Designing a minibinder against a carboxymuconolactone decarboxylase family protein

The target is a carboxymuconolactone decarboxylase family protein from Actinomycetes.

Target sequence: MEPVRRDLPHGSRPLRGGTAQVSRTTVLDREVGQALSALSATAKRGLGDPGLAELVVIRASQLNHCAFCLDMHLALARRHGVSERQLDLLAAWEEAGDGVFDERERAALALTEAVTILTDGFVPAEVYSAAAKHFDEPRLAHLIALIVAINNWNRVMVARRIPPGGHTP

Starting binder sequence: MIKVTAEIVDEDDKYVVFVLVFESDKGVLFFADYEIKNEEFSEESVLSVSDELIEIFPDELREYADDDDDEVEIIIKR

Backbone model:
């Protein structure tokens, strides 16, 4: 894997150094990965809605600009039967209205935004209350845990600089 | 070569939740958690998900998949 092979446009990105640069960890520590995965798995199980879980995870990945996580979870969402229409419109879910995302989905997505962009309102009371109407106490706790878990994964994958993949010519 | 281990972390009469651990001889590459209906859980469905995820790995990870890894080993742990 070549660390840098092309010049970057001037002023757009830091240049990658030569052999003196410290490699970003190329493999994930197994124990750390297992702990992060256990959190994700526990949260998904407690939420009990695989399609909604993927919508939440994808939205957080969009907000954090984690291309790898976004690419991966779009594939997983399709396996869970999430419609192409919802996936295509997810980035604009608020403006798309309740005809595309129902009230429960919209409450979860609003909470996803608030927890992900934490300092933009510190999870406003109206966002939390809307989620509490659609998710009982245990499910709401697991929804919050799911949002936290994907935010952790987004940060790990971006810090490792793992790009999106797939079969793009 | 990529080895895939499916570690079951929770299950009930409706769903099985498992973590796919993707490893090479260089170490752990990636983790993916997946929830599937209990009635659909099988070595075949685990393999199907694993293969699909490997197919979308970036070149930085796929390099370890293209040689000697046309075989995926599924280990189910409880």
């Amino acid at each position: 894997m070549e660390p840098v092979r092309r010049d970057l446009p001037h002023g757009s990105r830091p240049l990658r150094g030569g052999t003196a640069q410290v490699s970003r960890t190329t493999v994930l520590d197994r124990e750390v990965g297992q702990a992060l995965s256990a959190l994700s798995a526990t949260a998904k199980r407690g939420l009990g809605d695989p399609g909604l879980a993927e919508l939440v995870v994808i939205r957080a990945s969009q907000l954090n600009h984690c291309a790898f996580c976004l690419d991966m979870h779009l594939a997983l969402a399709r396996r869970h039967g999430v419609s192409e229409r919802q996936l295509d419109l997810l980035a604009a879910w608020e403006e798309a209205g309740d005809g595309v995302f129902d009230e429960r989905e919209r409450a979860a997505l609003a909470l996803t935004e608030a927890v992900t962009i934490l300092t933009d309102g510190f999870v406003p009371a109206e966002v939390y209350s809307a989620a509490a109407k659609h998710f009982d106490e245990p499910r709401l706790a697991h929804l919050i845990a799911l949002i936290v878990a994907i935010n952790n994964w987004n940060r790990v994958m971006v810090a490792r600089r793992i790009p999106p993949g797939g079969h793009t010519p | 070569m990529i080895k895939v281990t499916a570690e079951i972390v929770d299950e009930d009469d409706k769903y099985v939740v498992f973590v796919l651990v993707f490893e090479s001889d260089k170490g752990v590459l990636f983790f993916a958690d997946y929830e599937i209906k209990n009635e659909e859980f099988s070595e075949e469905s685990v393999l199907s998900v694993s293969d699909e995820l490997i197919e979308i790995f970036p070149d930085e990870l796929r390099e370890y998949a293209d040689d000697d890894d046309d075989e995926v080993e599924i280990i189910i742990k409880r």

All structures and effects on binding here are computed, not measured, and reflect a prediction model's judgment of the interface.

1. The first candidate carries the binder replacement Asp10→Ser in strand 1, where the aspartate lies against target Arg45 and forms a salt bridge with it. Predicted binding is essentially unchanged, so the starting design is kept. Serine still contacts Arg45 and hydrogen-bonds to it, which may make up for the missing charge.

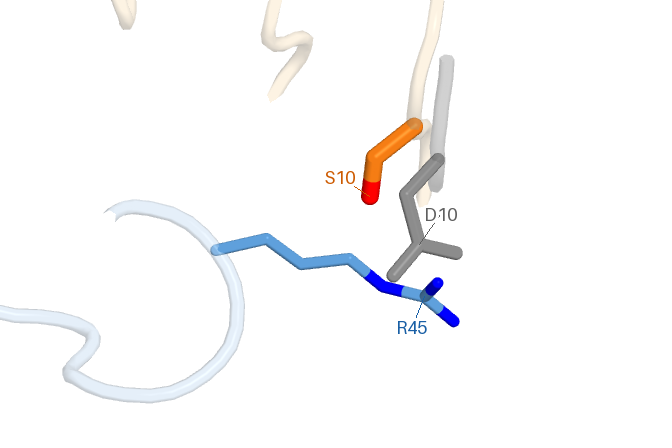
Asp10→Ser beside target Arg45, with the old side chain in gray, the new one in orange and the target in blue. In every panel, a dashed line is a polar contact in that particular model; the description keeps to bonds found in a majority of the models.

2. Glu35→Met changes a strand 3 residue that only grazes target Lys44, Arg45, Pro50 and His80. This candidate ranks far better and becomes the best design so far. Methionine settles against target Lys44, Arg45, Gly48 and Pro50, although binder Asp33 loses its packing against Lys44. Lysine and arginine have hydrocarbon stems beneath their charged tips, and together with the proline these probably offer a good surface for a flexible, nonpolar side chain.

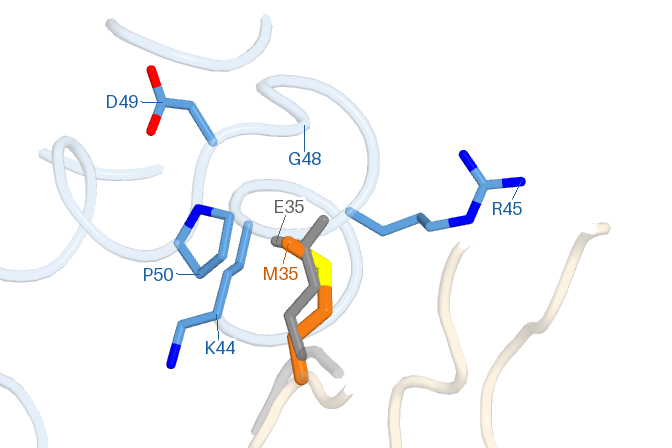
Glu35→Met among target Lys44, Arg45, Gly48, Asp49 and Pro50.

3. In the binder's helix, Ser45→Asp replaces a residue at the edge of contact with target Arg79. The ranking holds level, and the replacement is dropped. Aspartate is just as marginal there, apparently too poorly placed to pair with the arginine.

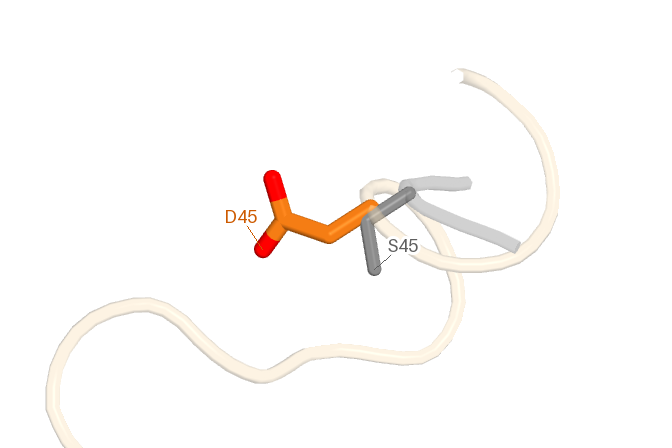
Ser45→Asp, with no target residue near enough to be drawn.

4. Ser48→Lys alters a helix residue that hydrogen-bonds to target Arg79. Predicted binding is weaker, so serine stays. Lysine loses the bond and only brushes the arginine. The lost bond is a likely cause, perhaps compounded by repulsion between the positive charges.

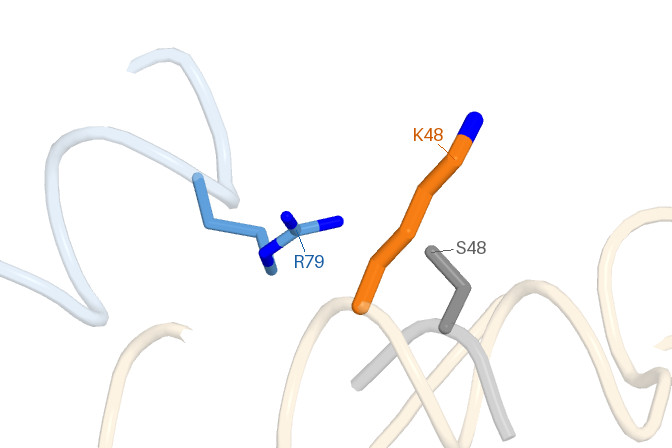
Ser48→Lys next to target Arg79.

5. This candidate combines Lys26→Val, Val28→Phe and Phe57→Asn. Binder Val28, in strand 3, shares a backbone hydrogen bond with target Leu28 and rests against target Arg30. Binder Lys26, in a loop, skims target Val27, while binder Phe57, in the helix, skims target Gly165 and Gly166. The candidate ranks far worse and is discarded. The model cannot place it reliably on the target, so there are no contacts to show which replacement is responsible.

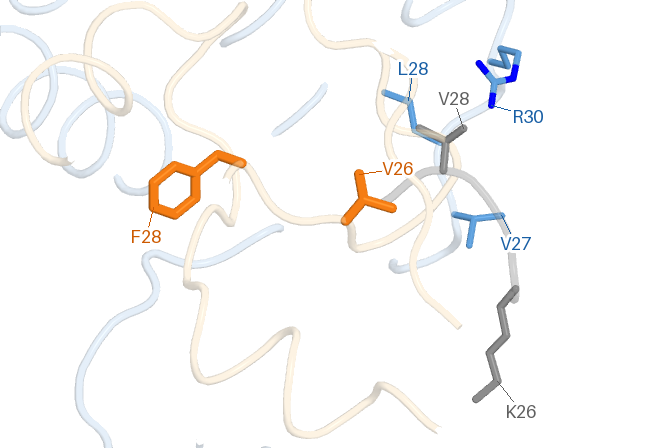
Val28→Phe and Lys26→Val, laid onto the earlier design's pose, near target Val27, Leu28 and Arg30.

6. Ser48→Ala comes with Asp59→Pro, both in the helix. The serine hydrogen-bonds to target Arg79, whereas the aspartate has no consistent partner. Together they are predicted to impair binding, and neither is kept. Alanine cannot make the bond, proline lightly meets target Pro163, Pro164 and Gly166, and binder Phe31 loses contact with target Ser37. As in candidate 4, the missing serine bond is a plausible cause, though proline may also disturb the helix.

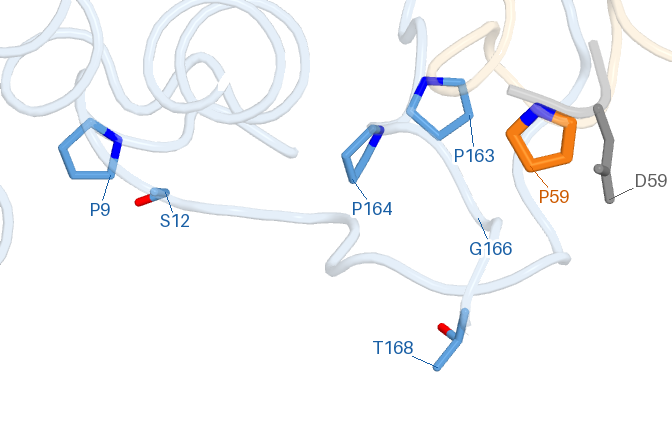
Asp59→Pro with nearby target residues, including Pro163, Pro164 and Gly166.

7. Val49→Leu and Glu52→Tyr change helix residues that both lean on target Arg79, the glutamate also forming a salt bridge. The pair ranks worse and is set aside. Leucine keeps the arginine contact, but tyrosine lies against target Ala75 instead, and binder Leu53 loses target Leu76. Giving up the salt bridge may be the main cost, although neither replacement is tested alone.

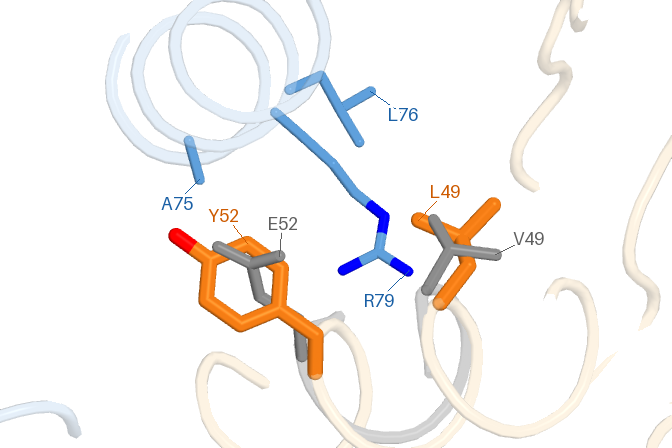
Glu52→Tyr and Val49→Leu beside target Ala75, Leu76 and Arg79.

8. Val21→Glu in strand 2 is paired with Tyr64→Asn in the helix. The old residues make only glancing contact, with target Arg30 and Thr26 respectively. Predicted binding is stronger, and both replacements enter the best design so far. Glutamate lies along target Arg30, forms a salt bridge with it and hydrogen-bonds to target Gln34, while asparagine finds no lasting partner. Binder Phe57 gains packing against target Phe68 and Met72, and binder Phe31 gives up target Arg30. The glutamate's polar contacts are a plausible explanation, but its share is not isolated.

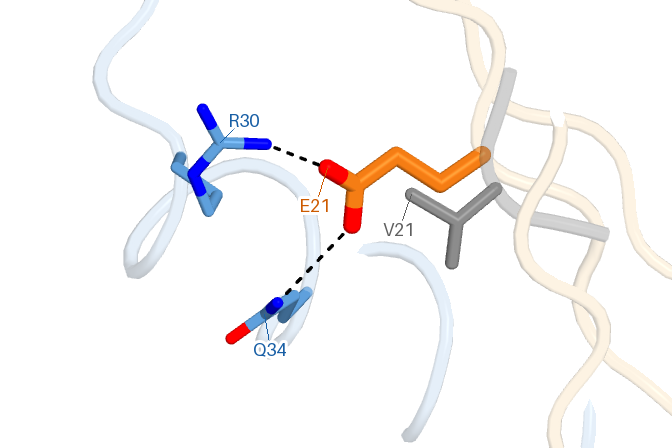
Val21→Glu with target Arg30 and Gln34.

9. Asp10→Ser returns alongside Asn38→Ser and Pro58→Ser. The aspartate pairs with target Arg45, the loop asparagine has no regular contact, and the helix proline sits against target Phe68, Pro163 and Gly165. The combination is predicted to improve binding and is carried forward as the best design so far. Binder Ser10 hydrogen-bonds to target Arg45, binder Ser38 stays free, and binder Ser58 meets target Pro9. Binder Tyr15, Asp51 and Glu52 gain packing against target Gly48, Arg6 and Arg79, respectively, while some contacts with target Ala41, Met72 and Met157 disappear. Since Asp10→Ser was neutral earlier, removing the proline may be what matters, perhaps by letting the helix engage the target's N-terminal segment, but this is not tested separately.

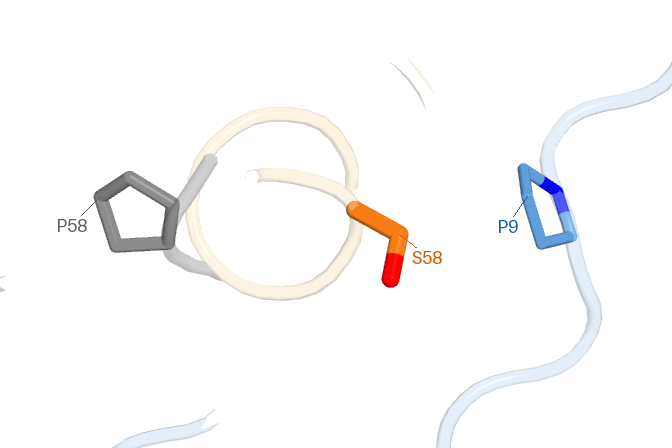
Pro58→Ser near target Pro9, with the old binder laid onto the new pose.

10. Glu55→Arg reverses the charge of a helix residue that just reaches target Pro9. It makes no appreciable difference to predicted binding and is not adopted. Arginine only skims target Pro9, His167 and Pro169, suggesting that this position is too peripheral for its charge to matter.

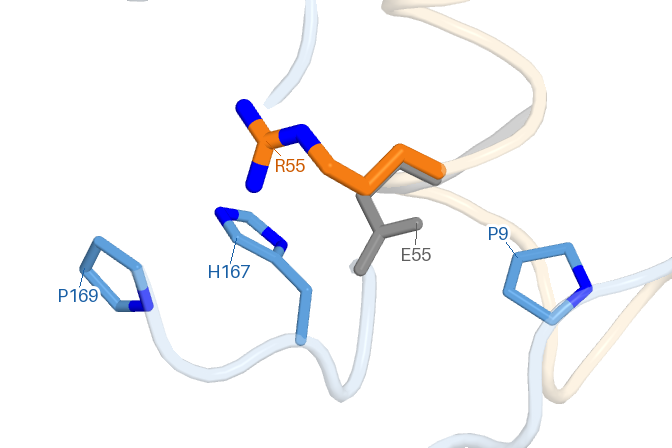
Glu55→Arg near target Pro9, His167 and Pro169.

11. Ser42→Thr changes a loop residue with no stable target partner, and Arg62→Tyr changes a helix residue that rests on target Leu8 and hydrogen-bonds to its backbone. The candidate ranks on a par with the best design so far, which stays. Threonine remains unengaged. Tyrosine loses the bond but contacts target Leu8 and Arg13, and binder Asp59 reaches target Pro14, so gains and losses may cancel.

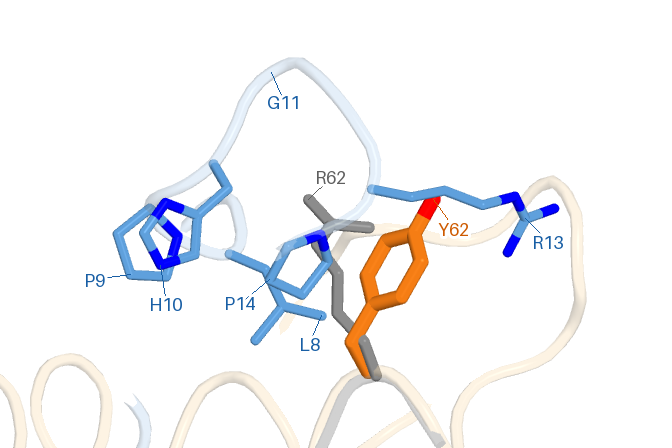
Arg62→Tyr beside target Leu8, Pro9, His10, Gly11, Arg13 and Pro14.

12. Arg62→Tyr is next made alone, again replacing the arginine that holds target Leu8. Predicted binding hardly moves, and arginine is retained. Tyrosine lies against target Leu8 and Ser12, binder Asp59 gains target Arg13, and binder Ile74 loses its packing against target Arg6. Either large side chain seems able to cover the target leucine, with or without the hydrogen bond.

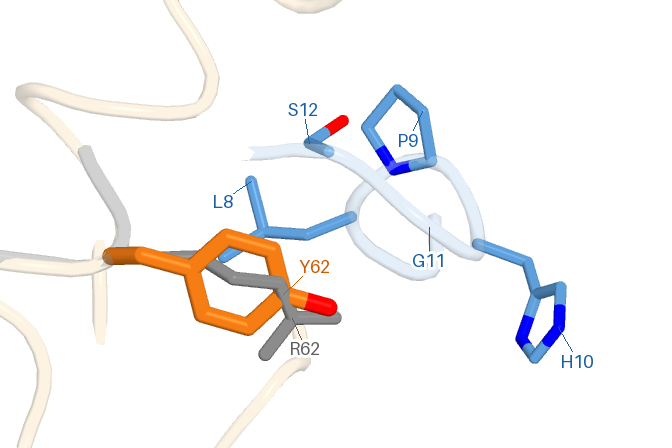
Arg62→Tyr along the target stretch from Leu8 to Ser12.

13. Val17→Trp is combined with Phe57→Asn. The strand 2 valine contacts target Ala41, and the phenylalanine now nestles among target Phe68, Asp71, Met72, Pro164 and Gly165. This candidate ranks worse and is dropped. Asparagine scarcely reaches that patch. Tryptophan lies on target Arg45, binder Met35 loses that arginine, and binder Tyr15 and Asp33 also lose interactions, despite some new packing elsewhere. Both the loss of the phenylalanine ring and crowding by tryptophan could contribute.

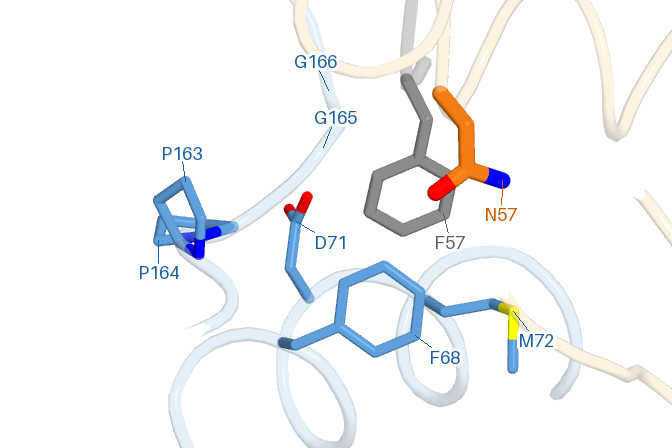
Phe57→Asn among target Phe68, Asp71, Met72 and the loop from Pro163 to Gly166.

14. Val28→Pro accompanies Glu63→Gln. The valine now rests on target Leu28 and uses its backbone to hydrogen-bond to target Arg160, while the helix glutamate has no persistent contact. The ranking is much the same, so neither is kept. Proline touches target Leu28 and Arg30 and makes a backbone hydrogen bond with the leucine, and glutamine grazes target Gln21. Binder Asp59 gains a bond to the backbone of target Ser12, while binder Phe31 loses target Gln34. These exchanges appear to balance.

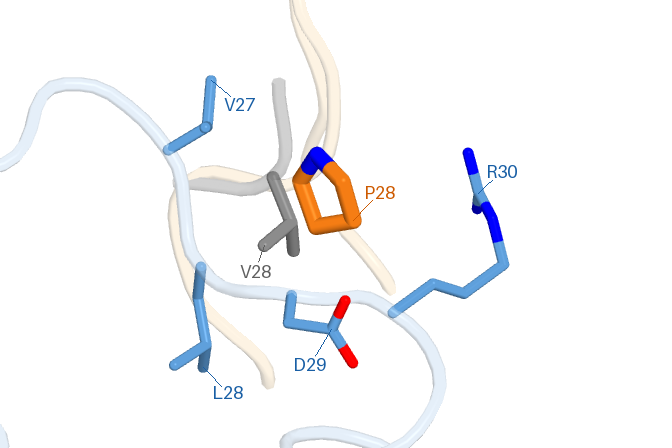
Val28→Pro beside target Val27, Leu28, Asp29 and Arg30.

15. Phe31→Gln, Asn64→Ser and Glu71→Val are made together. The strand 3 phenylalanine lies against target Leu28, Gly33, Gln34 and Trp153, and the asparagine by now hydrogen-bonds to target Thr25. The strand 4 glutamate forms a salt bridge with target Arg5, though it is also near the like charge of target Asp7. Predicted binding weakens, and all three are rejected. Glutamine touches target Gly33 and bonds to target Ser37, but gives up the ring's other contacts. The Thr25 bond and Arg5 salt bridge also vanish, and binder Phe30 loses target Met72. Lost aromatic packing is a likely contributor, but cannot be separated from the polar losses.

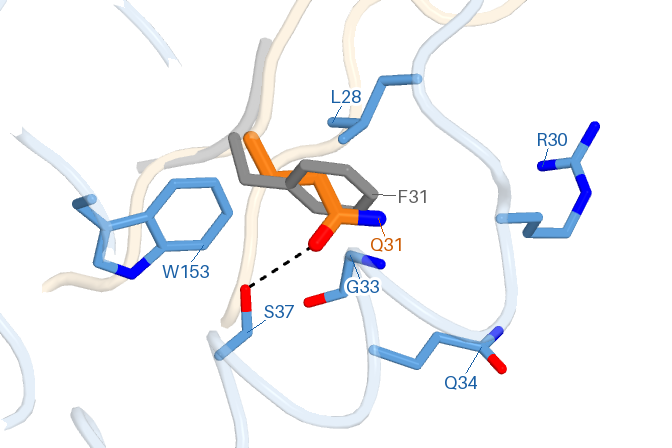
Phe31→Gln among target Leu28, Arg30, Gly33, Gln34, Ser37 and Trp153.

16. Val28→Pro now appears by itself, replacing the valine that contacts target Leu28 and Arg160. It is predicted to leave binding about where it was, so valine stays. Proline makes a backbone hydrogen bond with target Leu28 and lies against target Arg30, suggesting that another compact, nonpolar residue can serve here.

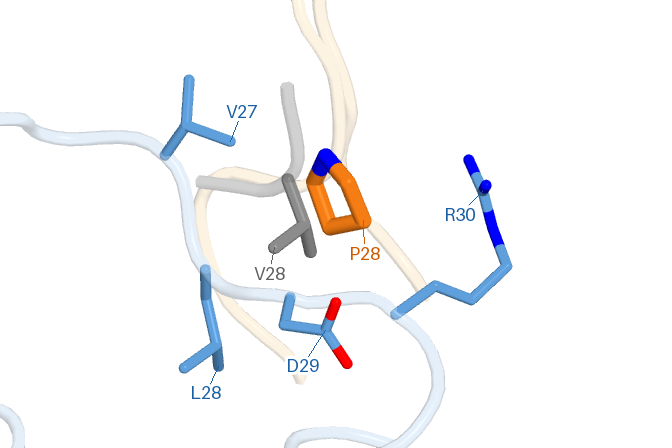
Val28→Pro along the target stretch from Val27 to Arg30.

17. Val28→Glu changes the same neighbor of target Leu28 and Arg160, while Glu73→Phe changes a strand 4 residue that touches target Pro3 and forms a salt bridge with target Arg5. Predicted binding is far weaker, and the candidate is discarded. The binder shifts on the target, leaving the new glutamate hardly in reach of Arg160 and the phenylalanine without a stable partner. Binder Leu29 and Phe30 find new contacts, but the salt bridge from binder Asp12 to target Arg45 is among those lost. A charge beside the target leucine, the missing Arg5 pairing or both may unsettle the pose.

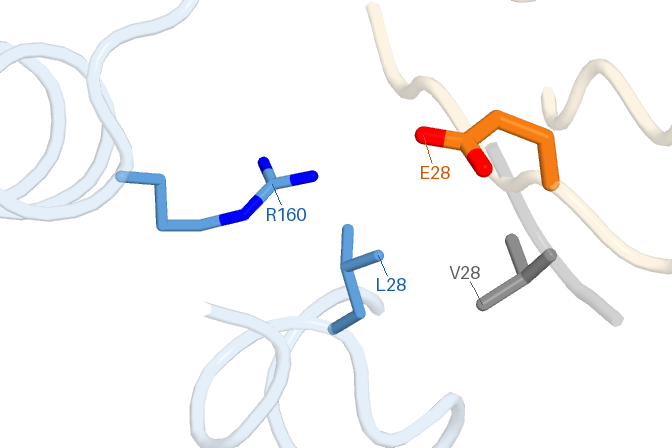
Val28→Glu near target Leu28 and Arg160, with the old binder laid onto the new pose.

18. Met35→His is paired with Asp69→Ile. The methionine spans target Lys44, Arg45, Gly48 and Pro50, with its backbone bonded to target His80, and the loop aspartate only brushes target Leu8. The pair ranks far worse and is not kept. Histidine retains just Lys44 and Pro50, while isoleucine remains peripheral. Binder Arg62 gains target His10, but binder Val28 loses its bond to target Arg160. Given candidate 2, losing methionine's long, nonpolar side chain is the likelier cause, though isoleucine cannot be ruled out.

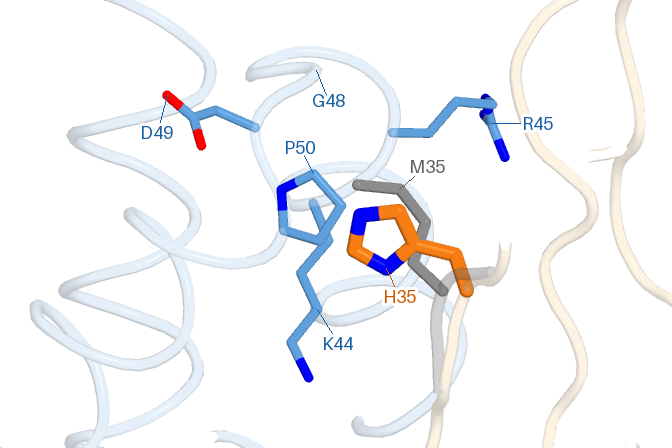
Met35→His among target Lys44, Arg45, Gly48, Asp49 and Pro50.

The best design overall is candidate 9, which carries Asp10→Ser, Val21→Glu, Glu35→Met, Asn38→Ser, Pro58→Ser and Tyr64→Asn. It ranks far better than the start, and its interface is predicted with confidence.

Final binder sequence: MIKVTAEIVSEDDKYVVFVLEFESDKGVLFFADYMIKSEEFSEESVLSVSDELIEIFSDELRENADDDDDEVEIIIKR

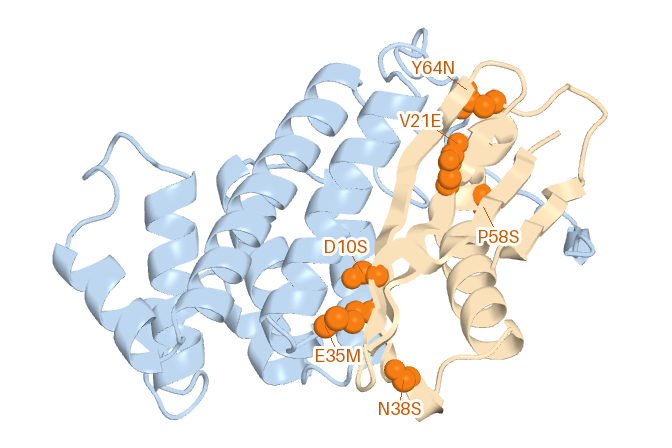
The final complex, with the target in pale blue, the binder in pale orange and side chains that differ from the start as orange spheres.

Against this target, the predictions most clearly favor methionine at binder position 35, lying across target Lys44, Arg45, Gly48 and Pro50. They also favor a small hydrogen-bonding serine at binder position 48, facing target Arg79. Evidence from combined replacements, which is less certain, supports aromatic rings at binder position 31, against target Leu28 and Trp153, and at position 57, against target Phe68 and Met72. It likewise supports glutamates at binder positions 21, 52 and 73, paired with target Arg30, Arg79 and Arg5. The preferred design has serine instead of proline at binder position 58, and its helix and strand 4 engage the target's N-terminal segment.

The predictions tolerate aspartate or serine at binder position 10, valine or proline at 28, and arginine or tyrosine at 62, and they gain nothing from changing the charge at 45 or 55. They disfavor candidates that swap the binder's Met35, Phe31 or Phe57 for polar residues, put phenylalanine or glutamate at position 28, or deprive target Arg79 or Arg5 of a polar partner.